The starting design is an antibody Fv modeled against an HMA domain-containing protein from the grass family.

Target: MSDKFYRMTVRMSIDCNGCYKRIRRVLLQMQEDLDSHLIDRKQQRVSVCGAFVPQDVAIKLRNKANRRVEILEIKEIDAGDGHRP

Starting design: VH: QVQLVQSGAEVKETGESLNISCKVSGNSSTSLNISWVRQMPGNGLEWMGRIKAKQSFINYRPSFQGHVTISADKSTSTAYLQWRSLKASDTAMYYCARSSQIPVSPDFEHYVLDIWGQGTMVTVSS VL: EIVMTQSPLTLPVTPGAPASISCRSSQSVVGLGGLSNLDWYLQKPGQSPQLLIYLASFRFSGVPDRFSGSGSGTDFTLKISRVEAEDVGVYYCMQRLPTRDFGQGTRLEIK

Backbone model:
């Protein structure tokens, strides 16, 4: 489990209603690390936020949605706390 | 109607262990996605951590990691907050709250703390 | 950790008057879709907190329309158009990227 918080955007083909519904279902089932998701059908992009390992989420999307996943952006969101015992 | 019912108030001494509970009642299919929030006397709210029991996922605020343990029992739909050795500074009201995904639009999901338990007052004397 | 600063900390209001509570974050809380990950909660005396507003401006189910939220990025406002006696309590903003941080609270009082 990652202690880092990420925003990741991927490109995925979302060219039919069935494809869209499958991608949406897969994202809803990935609640373990996701705090939010956004599907942009027009630009064929999916964005996710949460505490996860970006590569693991991308692989899970590819396998469960049976579609190529291209990572466009990964942004680490700084914790900035510094409280470590 | 979904409700979060917490265990009763506790009066303890420093160094003792404690396990308080938060039971989800009112349906059989609710995801056990529970956050714990501390409110020290006269102070504001402080998020401690959360558990997604079905996914075996636990996330702590760093300042609480190692001091408390968050766990759950899926068969009883109950989340737990545990101390192995209480400190006087653990005196506080403790709430559990359910995290639910709310569709902002068909394409956008967001999580919120939509249902809260009644609170468990924990008093630790030195 | 993102520091959430509320003002005022105590807000005495005449019944029926408007109220405005400010919340400022030490860093931008903008998330997906350009929306700000900023929620507002109310804790009435002797009660558990309850959700009022999520994503800066969306009212949660059952919340009266006299409550409204606005702002983006680092600067947020909760407004009550006409304060009622039942609105008494402590209002908290909360952000959740990457930690979950509450503001220190604003106590709304009837004067």
């Amino acid at each position: 489990m990652s202690d880092k918080f990420y925003r990741m955007t991927v490109r995925m083909s979302i060219d039919c209603n069935g494809c869209y519904k499958r991608i949406r279902r897969v994202l809803l089932q990935m609640q373990e690390d996701l705090d939010s998701h956004l599907i942009d059908r027009k630009q064929q992009r999916v964005s996710v936020c949460g505490a996860f390992v970006p590569q693991d989420v991308a692989i899970k999307l590819r396998n469960k949605a049976n579609r190529r996943v291209e990572i466009l952006e990964i942004k680490e969101i700084d914790a900035g706390d510094g409280h470590r015992p | 109607q979904v409700q979060l019912v917490q265990s009763g108030a506790e009066v303890k001494e420093t160094g003792e262990s404690l396990n308080i509970s938060c039971k989800v009642s009112g349906n059989s299919s609710t995801s056990l996605n529970i956050s714990w929030v501390r409110q020290m006397p006269g102070n504001g709210l402080e998020w401690m951590g959360r558990i997604k029991a079905k996914q075996s996922f636990i996330n702590y605020r760093p300042s609480f990691q190692g001091h408390v343990t968050i766990s759950a029992d899926k068969s009883t739909s109950t989340a737990y907050l545990q101390w192995r050795s209480l400190k006087a500074s653990d005196t506080a009201m403790y709430y559990c709250a359910r995290s639910s995904q709310i569709p902002v639009s068909p394409d956008f999901e967001h999580y919120v703390l939509d249902i809260w338990g009644q609170g468990t007052m924990v008093t630790v004397s030195s | 950790e993102i520091v959430m600063t509320q003002s005022p900390l105590t807000l005495p209001v005449t019944p029926g008057a408007p109220a405005s509570i400010s919340c400022r974050s030490s860093q931008s809380v903008v998330g997906l879709g350009g929306l700000s990950n900023l929620d507002w909660y109310l804790q009435k005396p002797g009660q558990s907190p309850q959700l009022l507003i999520y994503l800066a401006s969306f009212r949660f189910s059952g919340v009266p329309d006299r409550f409204s939220g606005s702002g983006s990025g680092t600067d947020f406002t909760l407004k009550i158009s006409r304060v009622e006696a039942e609105d008494v309590g402590v209002y908290y903003c909360m952000q959740r990227l990457p930690t979950r941080d509450f503001g220190q609270g604003t106590r709304l009082e009837i004067k």

Numbering runs sequentially along each chain, not by an antibody scheme. VH CDR3 pairs its backbone with target strand residues H37 and I39, while VH CDR2 meets target E32 and D35. VL L32 rests on the target's sheet. All structures and binding effects here are computed and await experimental testing.

## Mutant 1

VH R50 forms a salt bridge with target D35; VL R100 grazes target F5 and D35. True or false: VH R50M with VL R100K makes a weaker binder.

Result: False; predicted binding barely shifts, and the starting design stays. Neither new residue holds a contact, so the bridge seems dispensable here.

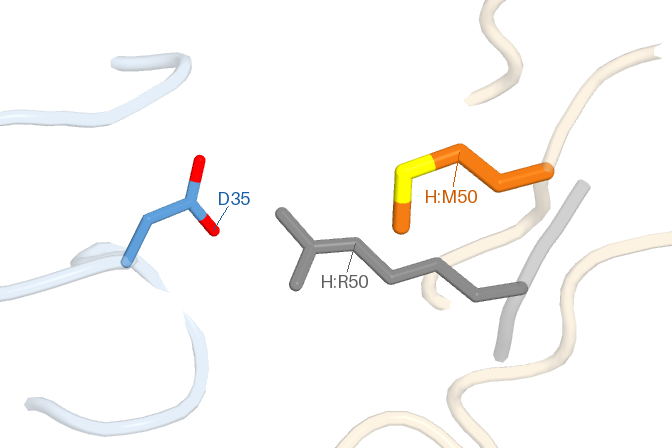
VH R50M near target D35, with the old side chain gray, the new one orange and target residues blue. The close-ups each come from a single predicted structure, whose polar contacts are dashed; some don't hold up in repeat predictions, and the text doesn't count them.

## Mutant 2

VL L32 lies against target R7, S36–L38 and S47–C49; VL P98 against target F5 and I77–A79. True or false: VL L32E with P98Y would cost some binding.

Result: True, predicted binding falls, and both are dropped. No reliable pose emerges. Burying a charge against the sheet may be costly, though tyrosine could also be responsible.

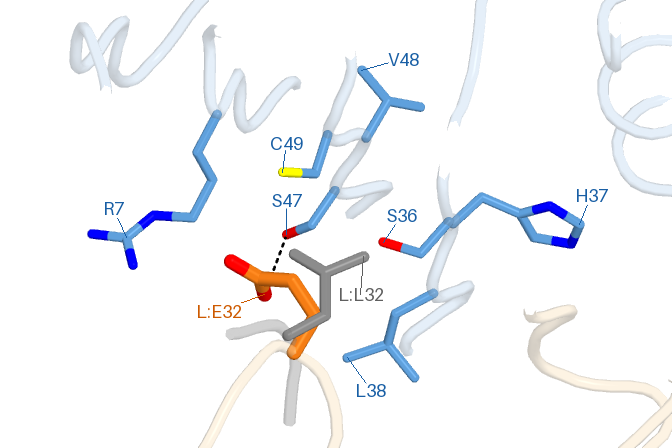
VL L32E beside target R7, S36–L38 and S47–C49.

## Mutant 3

VH E109 pairs its charge with target R24, touches L28 and bonds to H37's backbone. Does VH E109S, with VL P98K beside target F5 and I77–A79, hold the target more firmly?

Result: Yes, in the model; this becomes the best design so far. VH S109 keeps the backbone bond but loses the bridge, and VL K98 touches only target F5. Lost contacts cannot explain the gain, but added positive charge may suit this acidic surface.

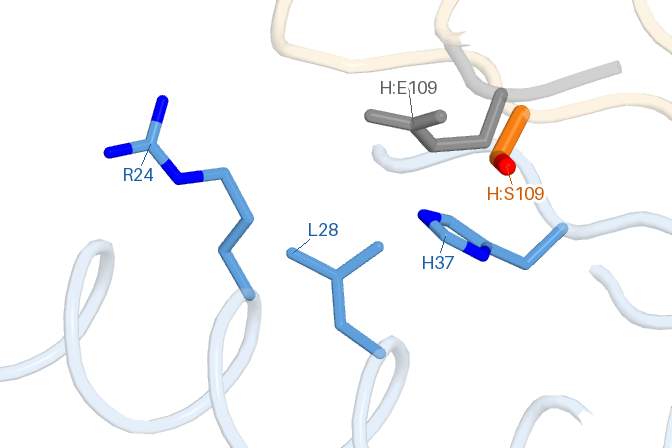
VH E109S with target R24, L28 and H37.

## Mutant 4

VH S31 touches target E32, and VH F57 touches target A51. Is VH S31D with F57Y beneficial, detrimental or neutral?

Result: Neutral, by prediction; neither is kept. VH Y57 adds contact with target D3–F5 and a hydrogen bond to D78, while VH D31 loses target E32. The effects may cancel.

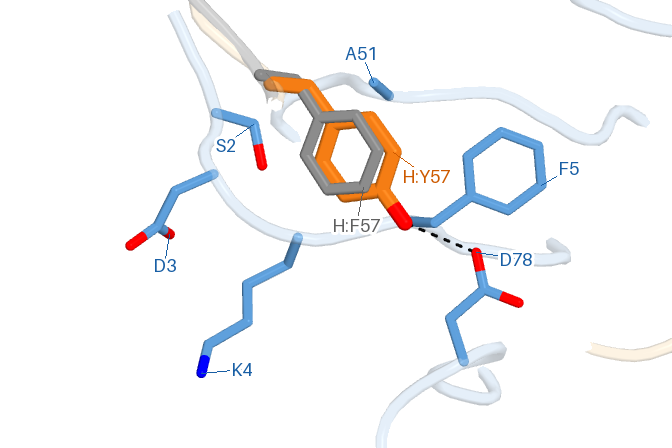
VH F57Y near target D3–F5, A51 and D78, with the old binder overlaid on the new pose.

## Mutant 5

VH S109 lies along target H37; VL G31 brushes target R7. Should VH S109F with VL G31P go into affinity maturation?

Result: Optional; predicted binding seems unaffected, so neither is adopted. VH F109 reaches target L28, and VL P31's backbone bonds to target R7. Glutamate, serine and phenylalanine at VH 109 all keep the backbone bond, which probably matters more than side-chain size.

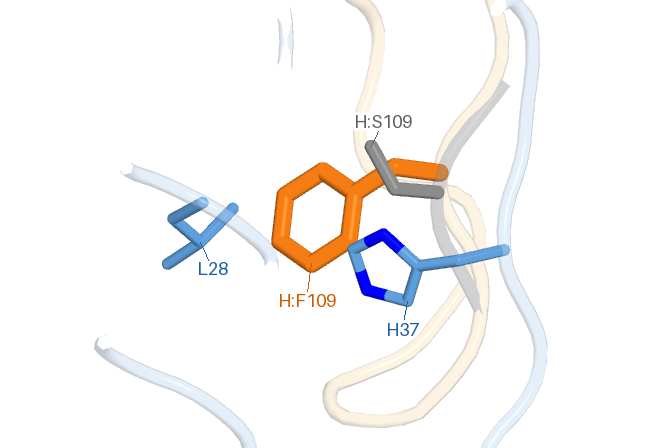
VH S109F with target L28 and H37.

## Mutant 6

VH Y111 bonds to target Q31's backbone and leans on D35; VL G31 skims target R7. True or false: VH Y111I with VL G31D weakens binding.

Result: True, in the prediction; both are discarded. The pose is uncertain. Branched isoleucine may fit this polar site poorly, but the aspartate could equally be the cause.

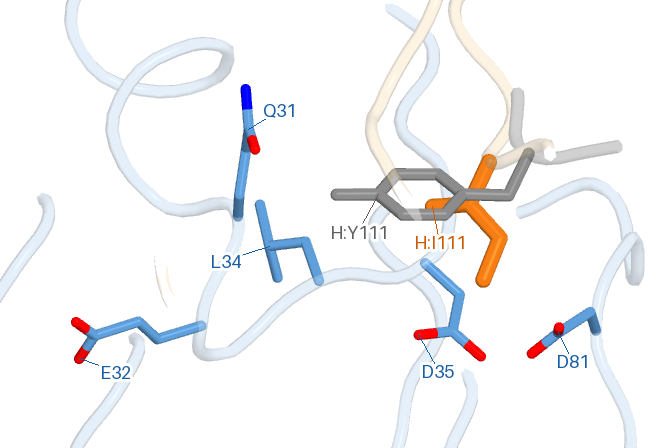
VH Y111I near target Q31, E32 and D35.

## Mutant 7

At those same positions, true or false: VH Y111E with VL G31A would lose some binding.

Result: False; modeled binding is retained, and the best design so far stands. VL A31 makes no lasting contact. VH E111 pairs backbones with target D35, perhaps offsetting repulsion between the two acids.

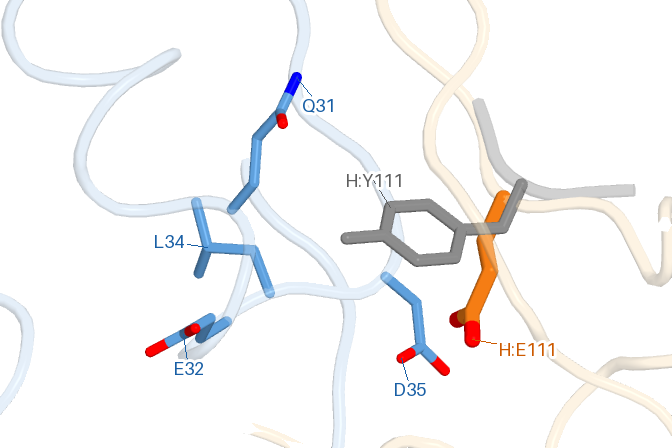
VH Y111E with target Q31, L34 and D35.

## Mutant 8

VH Q101 and Y111 both touch target Q31. Does VH Q101P with Y111R bind more firmly than the best design so far?

Result: Yes, far more firmly by prediction; both carry forward. VH R111 bonds to the backbones of target Q31 and D35 and forms a salt bridge with E32. VH P101 still touches target Q31. Arginine plausibly complements the acids and proline may stiffen the loop, but their contributions are not separated.

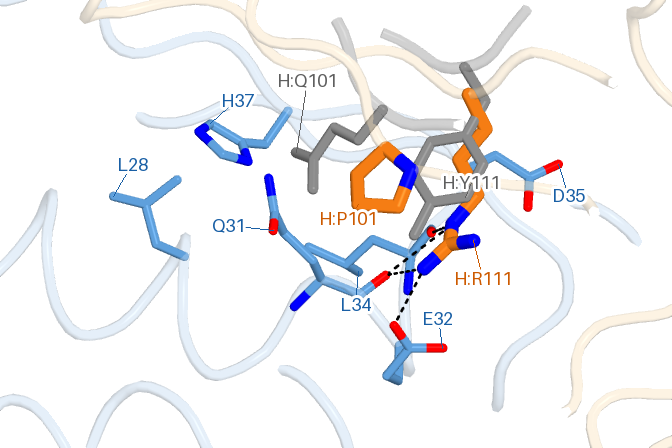
VH Y111R and Q101P with target Q31, E32 and D35.

## Mutant 9

VH Q55 bonds to target E32's backbone; VL F58 has no stable contact. Which label fits VH Q55R with VL F58N: beneficial, detrimental or neutral?

Result: Detrimental, with a large predicted loss; neither stays. VH R55 gains a bridge to target D33, but VH R111 loses its bridge to target E32, possibly a poor exchange. VL N58 remains out of contact.

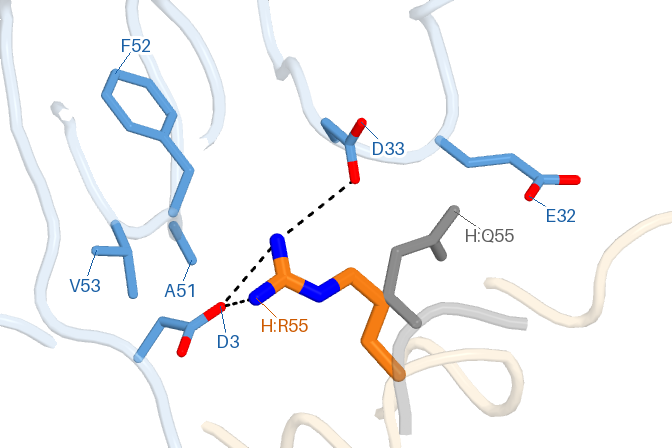
VH Q55R near target E32 and D33.

## Mutant 10

VL T99 grazes target A79. Should VL T99G, paired with VH Q55R beside target E32, enter affinity maturation?

Result: No; the pair is predicted to undermine binding. VL G99 loses contact. VH R55 reaches target D56 but sits near K60, whose like charge may repel it.

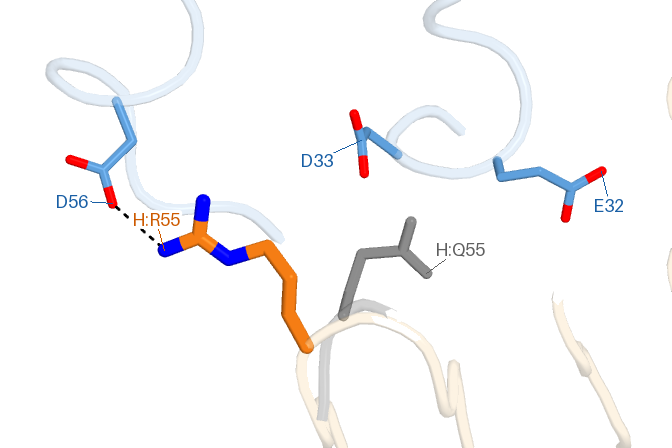
VH Q55R with target E32, D33 and D56.

## Mutant 11

VH P106's backbone bonds to target R24, and VL L32 covers the target's sheet. True or false: VH P106V with VL L32P gives a weaker binder.

Result: True, much weaker in the model, with no dependable pose; both are set aside. Either could reshape its loop, though a second loss involving VL L32 suggests that leucine matters.

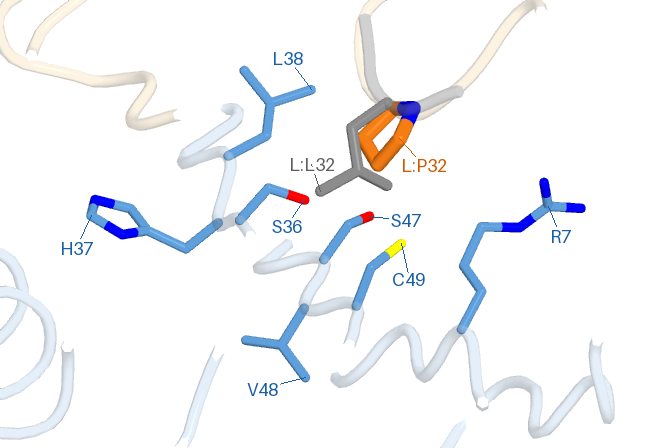
VL L32P beside target R7, S36–L38 and S47–C49.

## Mutant 12

VH F57 now touches target S2, D3 and A51; VH H110 brushes target D35 and S36. True or false: VH F57Y with H110Q would sacrifice binding.

Result: False; predicted binding improves, making this the best design so far. The pose shifts, and VH Y57 and R50 both engage target D78, while VH Q110 remains peripheral. The tyrosine hydroxyl may help, but F57Y gave no net gain in mutant 4, so context appears to matter.

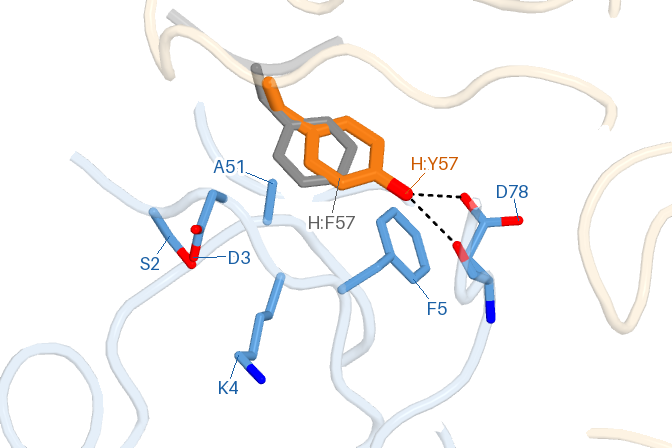
VH F57Y near target D3–F5, A51 and D78, with the old binder superposed on the new pose.

## Mutant 13

VH Q55 now bonds to target E32 and D33, and VL T99's backbone to target D78. In this setting, does VH Q55R with VL T99G tighten binding?

Result: No, predicted binding loosens; neither is retained. VL G99 keeps its bond, and VH R55 bridges to target D3 and D33. However, VH T30 loses target E32 and VH R50 loses target D78, suggesting disturbed neighbors.

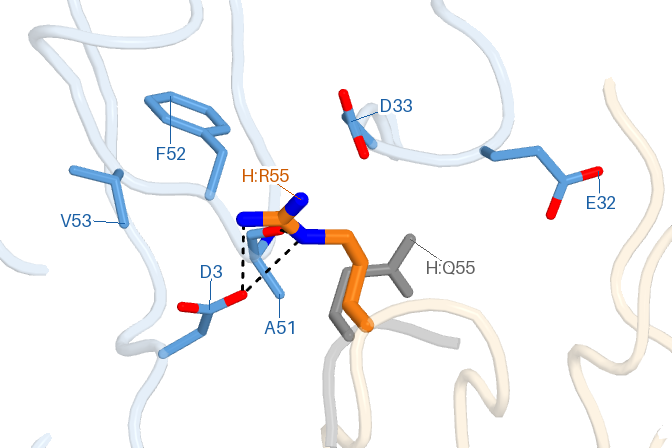
VH Q55R with target D3, D33 and A51.

## Mutant 14

VH K52 forms a salt bridge with target D35 and touches A51. How would you label VH K52N plus VL T99G, beside target D78: beneficial, detrimental or neutral?

Result: Detrimental in the model; both are left behind. VH N52 only brushes target E32, and VH R50, VH Y57 and VL G99 lose their bonds to target D78. Short, neutral asparagine probably cannot replace lysine.

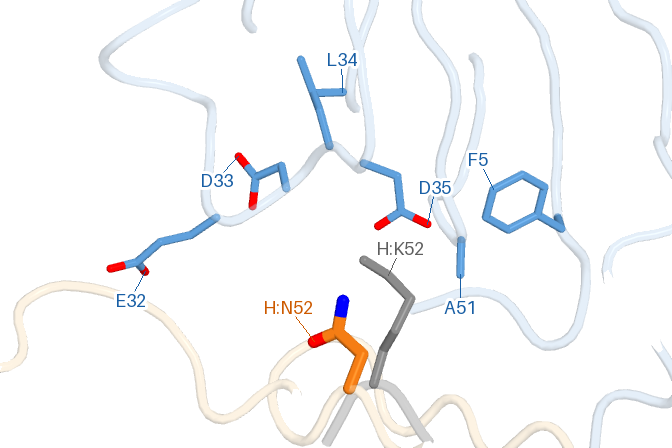
VH K52N near target E32, D35 and A51.

## Mutant 15

VH S100 makes no persistent contact. Should VH S100N, with Q55R beside target E32 and D33, go into affinity maturation?

Result: No; predicted binding drops sharply. VH N100 stays out of contact, and VH R55 bonds only to target A51's backbone. Every Q55R pairing loses, which implicates arginine without isolating it.

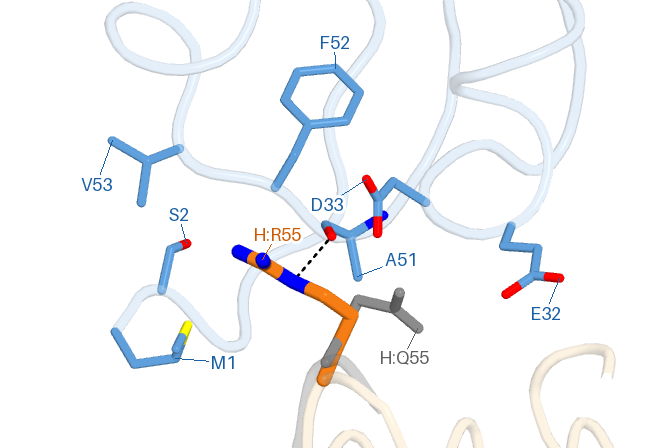
VH Q55R with target E32, D33 and A51.

## Mutant 16

VH F108 rests on target L38; VH R111 bonds to the backbones of target Q31, L34 and D35. True or false: VH F108Y with R111Y weakens binding.

Result: True, greatly so by prediction; neither is taken. VH Y108 still touches target L38, but VH Y111 keeps only the bond to target Q31, making the loss of arginine the likelier cause.

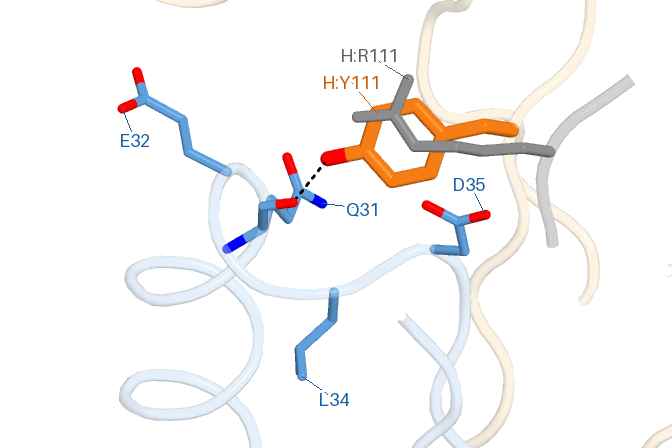
VH R111Y with target Q31, L34 and D35.

## What the target wants

Mutant 12 is best overall, with a confidently modeled interface and far better predicted binding than the start. It carries VH F57Y, Q101P, E109S, H110Q and Y111R, plus VL P98K.

Final design: VH: QVQLVQSGAEVKETGESLNISCKVSGNSSTSLNISWVRQMPGNGLEWMGRIKAKQSYINYRPSFQGHVTISADKSTSTAYLQWRSLKASDTAMYYCARSSPIPVSPDFSQRVLDIWGQGTMVTVSS VL: EIVMTQSPLTLPVTPGAPASISCRSSQSVVGLGGLSNLDWYLQKPGQSPQLLIYLASFRFSGVPDRFSGSGSGTDFTLKISRVEAEDVGVYYCMQRLKTRDFGQGTRLEIK

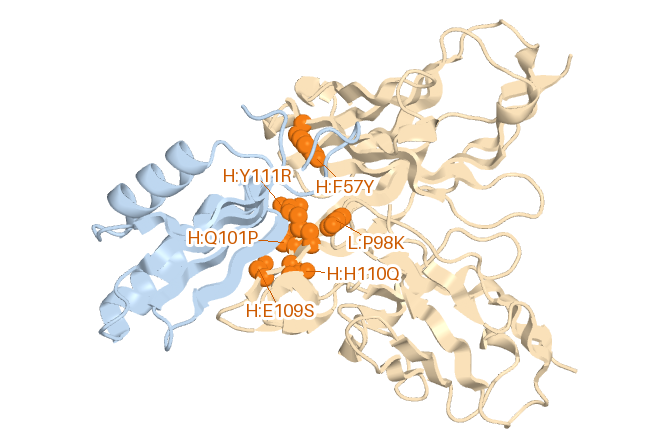
The final complex, with the target pale blue, the binder pale orange and changed side chains as orange spheres.

The predictions favor backbone pairing from VH D107, S109 and R111 to target I39, H37 and D35, with arginine at VH 111 alongside proline at VH 101. Leucine at VL 32 and phenylalanine at VH 108 cover the sheet. Around target E32, D33, D35 and D78, the models favor basic VH R50, K52 and K54, neutral Q55 and hydrogen-bonding Y57.

They disfavor glutamate or proline at VL 32, isoleucine or a return to tyrosine at VH 111, asparagine at VH 52 and arginine at VH 55, although each was tested only with another mutation. Even on this acidic surface, an extra salt bridge does not guarantee better predicted binding.